Interviewer: The target is an AraC family transcriptional regulator from Pseudomonadota, possibly just one domain of it: MIDRPTSATKDPQTKPSGKPELSVGILLLDQFTLAAFSGFVDALRLAGDHGGLSRRIHATWRVMSWDGLPRTSSAGLTLAVDGALAADPAEFDYIAICGGNDYPNMHLPAPLRDWLHLAVERRVRLLGICTATFALAQAGLLGSRSVCVHWNVLDAFRARFPAVRATVDQLFIDEGDLITCAGSTAAIDLALYLVERHCGRDKAQQAVRHMMLQGVRPARMPQAHFYTDVSAIQDLRVRQAAHFIEQRVDDPPSLDAIARYVGVGRRQLERAFQQALGVSPIAFRRDLRLQYGRWLLEQSGLPVTQVALDCGFADGAHFAREFRGRFGVTPRQYKRTRMAS

The starting design is a 92-residue minibinder: MSFDDDDLSPAERARYRRRTRAALRQIAELEPELEADAGSETGSYILYRIYKVRRRAEDEYSQPAHLARQARLLLRLAQRRVRSIRRRRRRR

This is the structural model for those sequences.
Amino acid sequence: MIDRPTSATKDPQTKPSGKPELSVGILLLDQFTLAAFSGFVDALRLAGDHGGLSRRIHATWRVMSWDGLPRTSSAGLTLAVDGALAADPAEFDYIAICGGNDYPNMHLPAPLRDWLHLAVERRVRLLGICTATFALAQAGLLGSRSVCVHWNVLDAFRARFPAVRATVDQLFIDEGDLITCAGSTAAIDLALYLVERHCGRDKAQQAVRHMMLQGVRPARMPQAHFYTDVSAIQDLRVRQAAHFIEQRVDDPPSLDAIARYVGVGRRQLERAFQQALGVSPIAFRRDLRLQYGRWLLEQSGLPVTQVALDCGFADGAHFAREFRGRFGVTPRQYKRTRMAS
Amino acid sequence: MSFDDDDLSPAERARYRRRTRAALRQIAELEPELEADAGSETGSYILYRIYKVRRRAEDEYSQPAHLARQARLLLRLAQRRVRSIRRRRRRR
């Protein structure tokens, strides 16, 4: 698919008139994430016409479910779809699969699985949005590609699909025939990435203005982290351990648990952390919990005692002592300072 | 002091897991009254904590002693909240 001659000219404005430059089939899975779906569609809509008037001149889409029946989002709202799976998936430039909270119990109906394989056979590009990457993995459609998942589901994904290279250090990953996206508002950035590629930067910037966004975030922007950018860690096992610890700040894993997760002995783990970060795994775990606590004090109205529990501390006094040692002020002082600014 | 459960025997790990499950069963008896109070900040937080502890109880990487302590603290918090709810309902 991507082996077509890549001439120097890449002017999407020369497409035949009367057909949109970008056509997307959007497939809703059970419990799909409403924000990801709606943001993706609205980005296409607002970019696809002059002044955001929403005629489907430059971009068009069709919303599907595998059986044509309505789908209920994870927010409890039920959406009617345009219809069942299109007979020929190749009528679309892309098929965007919108996943949601049902990923642990996902059952892929045989018609849907077969249709997705037909799409790949016909060289249609697939977009896995949010937890749809679980569905693609279950269908055997990831191959050897690197995939992006939401940081909150990374360890669940790796436990189920240990052979797949999954990461959380990007908003989305474009592997050519497959693009995987963390979900949430990153779905907007993915839609605008496609708009820029097919419809031009002016159309993407039009949608940015109408949606009141500060800009289009690049694919390689890290997902929200509570502390230092983990993606900068070059040692793969240390990076995997850091993500594992980040998922468990409320129930901090033991040294043996961390070592088991990354598949090394305790001494190997300690050496790898010392070499990569200059600290022990346990010191790293403590620092991450304290940085998460700082983030909670900034972003929530929670009492200090509750923040301490959410960071895996037995009580507020222990948390306050460690927090002051790390940041030079008590959690109460820190919270007060943030409120005053 | 270390909060690692690595030094616990299999029997000790099993005992802590049983304590967690027992606390969660008692919490389940209180949960309908907590759900009726979910609009309050305190009620919302308690329900969130119940969800987190249940998820960790099924997690093979959880620390059994730490989780048992969290479950016990949560049970006490839920019990206090329910008593408060019941007192408010008795007043006219």

Where does it sit?

Designer: Every structure and outcome here is computed, so the binding I describe is predicted and has not been measured. The binder's second helix faces the target's acidic D250, D251 and D310. The loop that follows lays Y61 against the target's F244, A257 and Y261, and the third helix begins beside target G312. The binder's acidic N-terminal loop reaches target S254, D256 and R266.

Interviewer: What does S2E do, in that N-terminal loop?

Designer: Predicted binding is stronger. The serine has no consistent partner, whereas the glutamate rests against target H318, so the extra reach may help tether this end of the chain. The variant becomes the current lead.

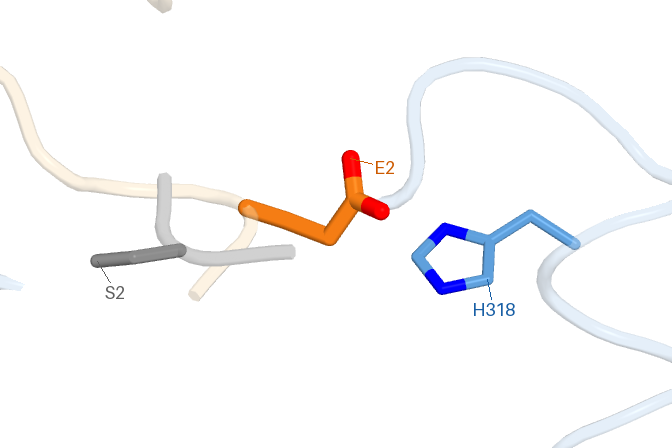
S2E beside target H318, with the old side chain in gray, the new one in orange and target residues in blue. These views use one predicted model apiece and draw its polar contacts as dashes; the text goes by what most predictions agree on, which may be fewer bonds.

Interviewer: And R56N+H66L, in the second and third helices?

Designer: The pair is predicted to improve binding by a large margin, and both mutations carry forward. R56 forms a salt bridge with target D250 and a hydrogen bond to the backbone of Q247, but it also sits close to the like-charged R248. The neutral asparagine gives those up and simply lies against D251. At 66, histidine touches target D251, P252 and G312, while leucine settles on P252 alone, a natural nonpolar partner.

The binder also shifts, and its Q70 gains a hydrogen bond to the target's D250 backbone and contact with L309. Less charge repulsion and better seating are plausible causes, but I can't divide the credit between the mutations.

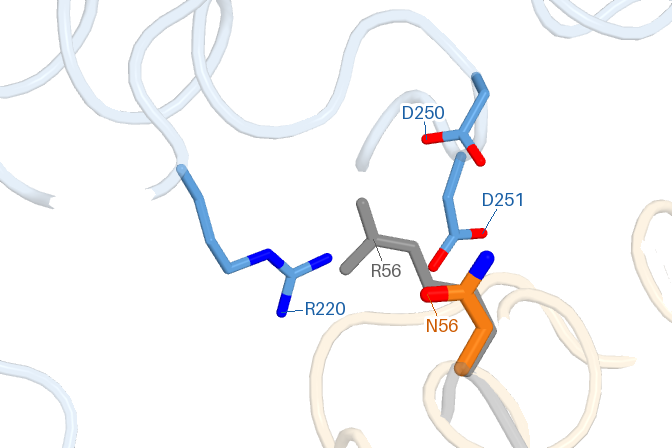
R56N with target R220, D250 and D251, the old binder overlaid on the new pose.

Interviewer: How about Y48A+K52R, both in the second helix?

Designer: Predicted binding is about the same, so the current lead stays. Y48 has no regular contact here, and the alanine meets target D155 as the binder moves. Arginine at 52 keeps lysine's salt bridge with target D250. Either positive residue seems able to serve that aspartate, though the mutations could mask each other's effects.

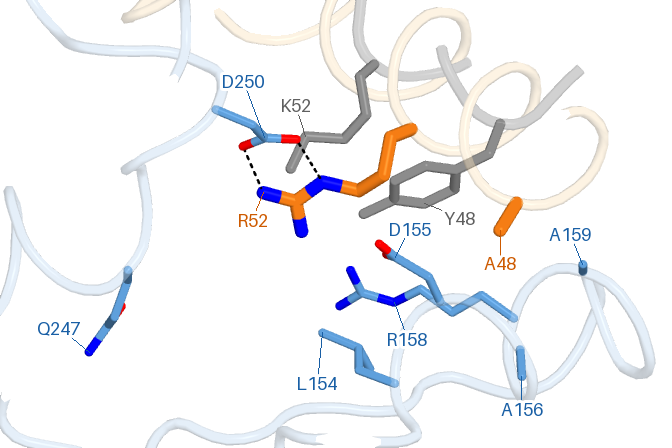
Y48A+K52R among target residues including D155, R158, Q247 and D250.

Interviewer: What happens with L66I?

Designer: It scores below the current lead. Leucine sits against target P252, but isoleucine only grazes P252, G312 and A314. Isoleucine branches closer to the backbone, which probably keeps its bulk from reaching the proline. Being hydrophobic doesn't appear to be enough here, and leucine stays.

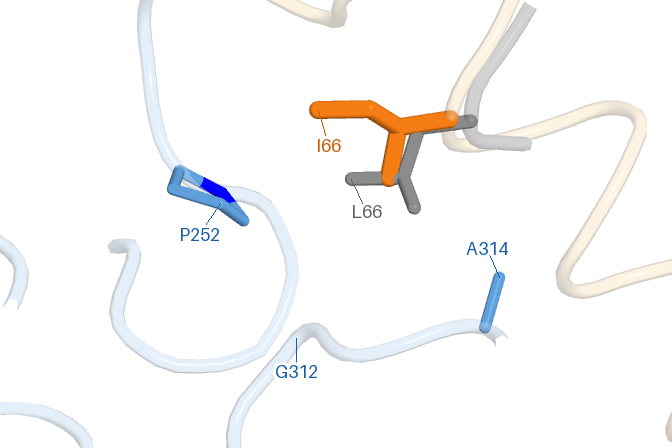
L66I near target P252, G312 and A314.

Interviewer: And D4L, in the N-terminal loop?

Designer: That is predicted to impair binding. D4 lies against target S254 and hydrogen-bonds to the backbone of L255. A leucine side chain can't accept a hydrogen bond, and it finds no other lasting contact. The binder shifts, and its D6 loses hold of target D256 too. I infer that D4 helps pin this loop in place, and it is retained.

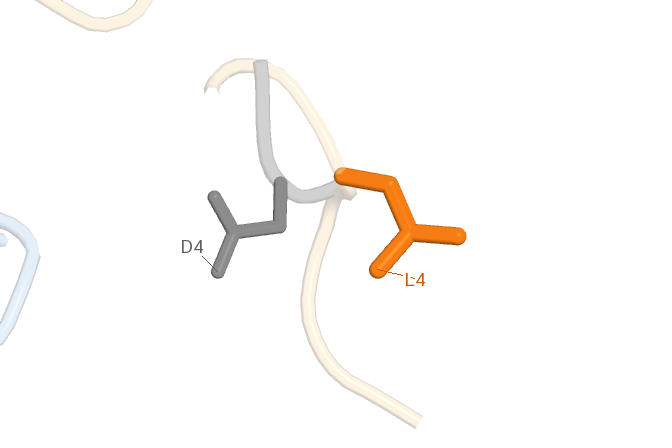
D4L with the old binder overlaid on the new pose and no target residue close enough to draw.

Interviewer: What about L47Q, in the second helix?

Designer: Predicted binding is weaker, so the mutation is dropped. Neither leucine nor glutamine keeps a contact with the target in these models, which leaves the loss unexplained.

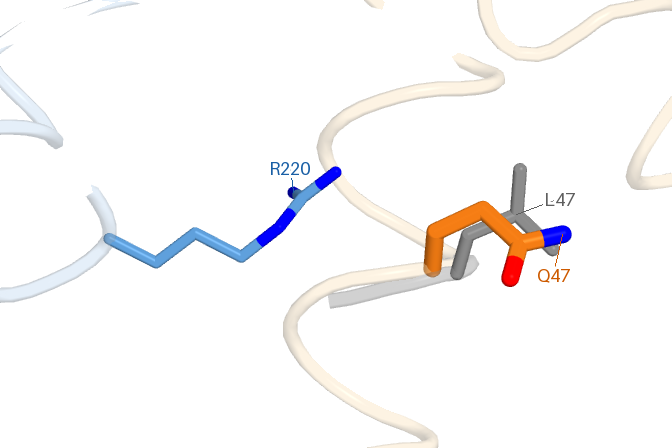
L47Q near target R220, the old binder overlaid on the new pose.

Interviewer: How does Y61E fare, in the loop between the second and third helices?

Designer: The variant scores below the current lead. Tyrosine spreads its ring across target F244, A257, R260 and Y261. Glutamate trades all that for a salt bridge with R260. An exposed charge pair probably can't replace the burial of a largely nonpolar, aromatic patch, so Y61 remains.

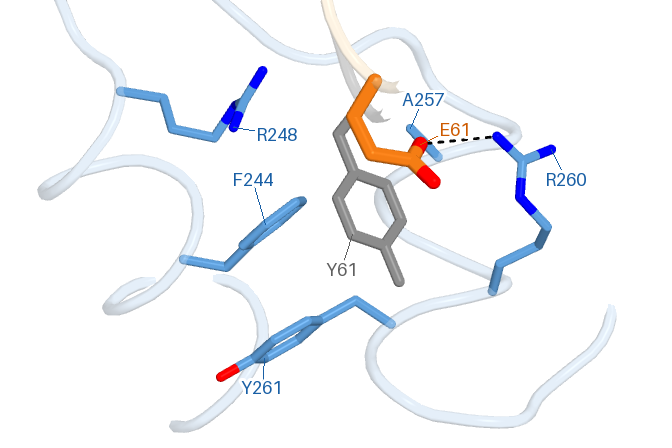
Y61E with target F244, R248, A257, R260 and Y261.

Interviewer: And Y45K, in the second helix?

Designer: Predicted binding is essentially unchanged. The tyrosine lies against target Q306 and D310, hydrogen-bonding to D310 and to the backbone of Q306. Lysine loses the D310 interaction despite its opposite charge, but it reaches target L302 and has a backbone hydrogen bond with Q306. Binder E41 also meets L302. The gains and losses may cancel, and the current lead keeps its tyrosine.

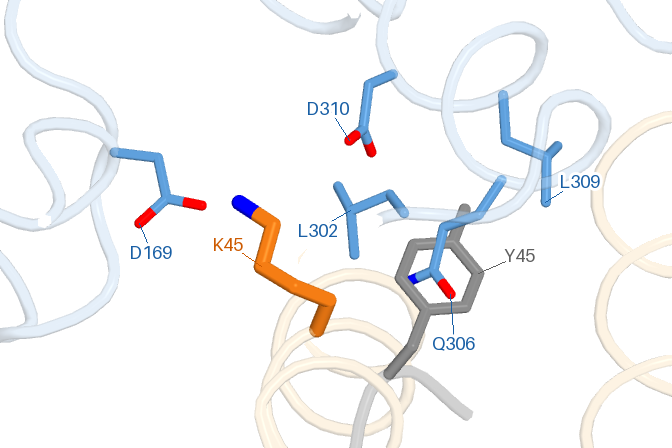
Y45K among target D169, L302, Q306, L309 and D310.

Interviewer: What does L73I do, in the third helix?

Designer: It is predicted to impair binding, and is set aside. Both side chains touch target L309, but the binder moves. Its D4 loses target S254 and L255, and its Y45 loses the hydrogen bond to the Q306 backbone. New contacts, such as a salt bridge from binder E35 to target R201, apparently don't compensate. Isoleucine's different shape may change how the helix sits.

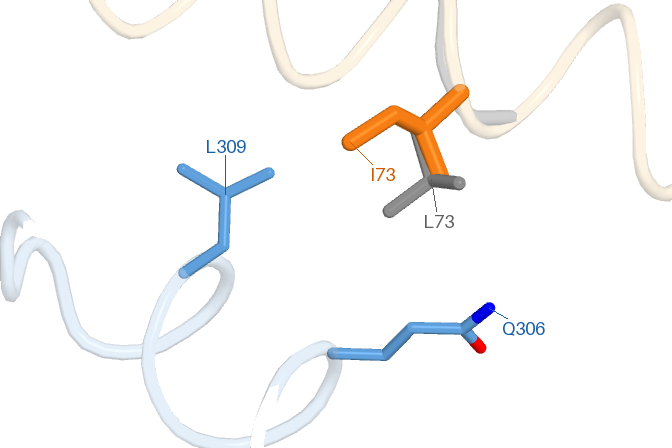
L73I beside target Q306 and L309, the old binder overlaid on the new pose.

Interviewer: How about T42L, early in the second helix?

Designer: Predicted binding is weaker, so threonine stays. It only brushes target Q306, and the larger leucine gains no reliable partner. The binder shifts, with its Q70 losing target A314 and its N56 gaining a hydrogen bond to D250. The cost may lie in that repositioning, as the local contacts explain little.

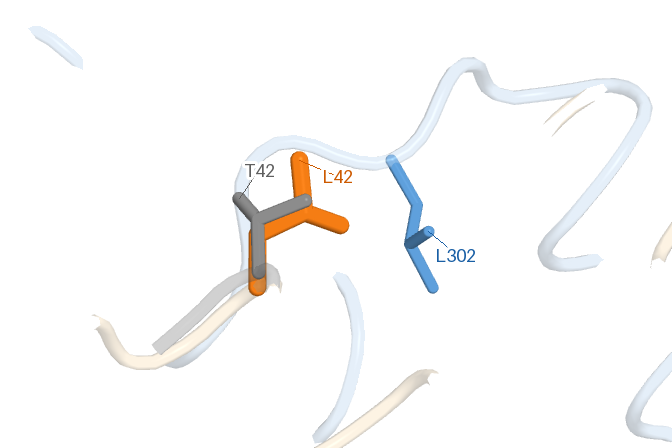
T42L near target L302, the old binder overlaid on the new pose.

Interviewer: And E60D+S62Y, on either side of Y61?

Designer: The pair scores far below the current lead, and neither mutation is kept. Both acids at 60 make only glancing contact with target R260. The clearer change is at 62, where serine hydrogen-bonds to target D251 and the bulky tyrosine hardly reaches it. Losing that bond could unsettle the loop, but no variant separates the two mutations.

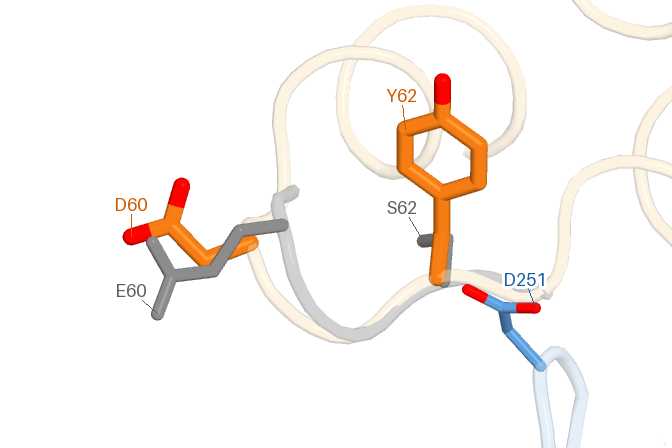
E60D+S62Y near target D251, the old binder overlaid on the new pose.

Interviewer: What about D5K, in the N-terminal loop?

Designer: Predicted binding is weaker. Neither residue holds a target contact itself, but the binder shifts and the neighbors lose theirs. E2's salt bridge with target R285 goes, as do the hydrogen bonds from D4 and D6 to the target backbone at L255 and D256. D6 does gain a salt bridge with target R260. Reversing the charge may disturb how this acidic loop is presented, and D5 is kept.

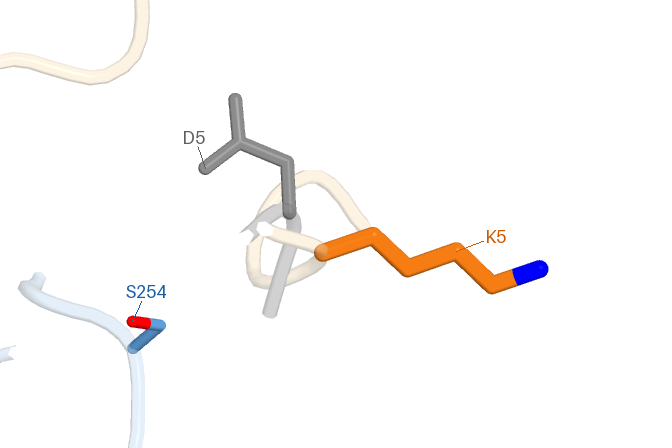
D5K near target S254.

Interviewer: And L47R, in the second helix?

Designer: It scores level with the current lead, which stays as it is. Arginine, like leucine, has no persistent target contact here. Since glutamine is predicted to impair binding and arginine isn't, this position shows no simple preference for a nonpolar side chain.

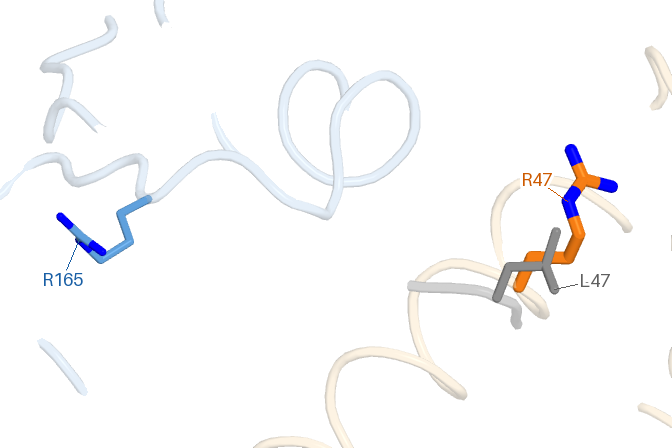
L47R near target R165.

Interviewer: What happens with Y45H?

Designer: The mutation is predicted to improve binding, and it joins the current lead. Like tyrosine, histidine lies against target Q306 and D310 and hydrogen-bonds with both, but it also touches L302. Binder E41 gains a salt bridge with target R158 and a hydrogen bond to the backbone of G301. The compact polar ring seems to combine the D310 bond that tyrosine makes with the L302 contact that lysine finds.

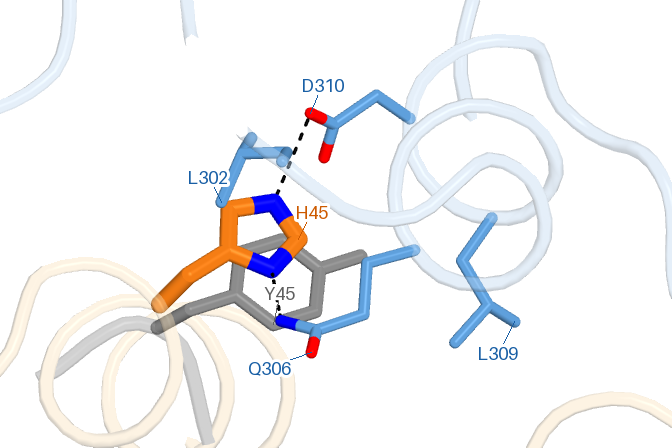
Y45H with target L302, Q306, L309 and D310.

Interviewer: Which design comes out best overall?

Designer: The one carrying S2E+Y45H+R56N+H66L. Its predicted binding is far stronger than the starting design's, and its interface is modelled with confidence.

Its sequence is: MEFDDDDLSPAERARYRRRTRAALRQIAELEPELEADAGSETGSHILYRIYKVRRNAEDEYSQPALLARQARLLLRLAQRRVRSIRRRRRRR

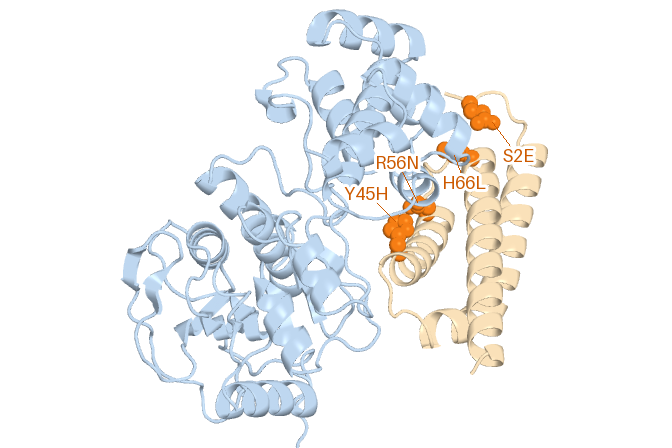
The whole final complex, with the target in pale blue, the binder in pale orange and the side chains that differ from the start as orange spheres.

Interviewer: So what does this target want from a binder?

Designer: The predictions favor shape-matched contacts at three places: an aromatic ring at binder position 61 over target F244, A257 and Y261, leucine at 66 against P252, and leucine at 73 against L309.

Around those, they favor polar side chains that fit closely. Histidine at 45 serves target Q306 and D310, and the small S62 hydrogen-bonds to D251. In the final model, binder R49 and K52 pair with target D250 and Q70 bonds to the target backbone. Neutral N56 also bonds to D250, though its benefit is only seen together with L66.

The predictions also favor an acidic N-terminal loop, with D4 and D6 beside target S254. Glutamate at 2 helps when introduced, although it has no steady contact in the final model.

They count against isoleucine at 66 or 73, trading the ring at 61 for a salt bridge, leucine at 4 or 42, lysine at 5, glutamine at 47, and E60D+S62Y together. Several of those positions hardly touch the target when mutated, so lack of contact doesn't make a residue free to change.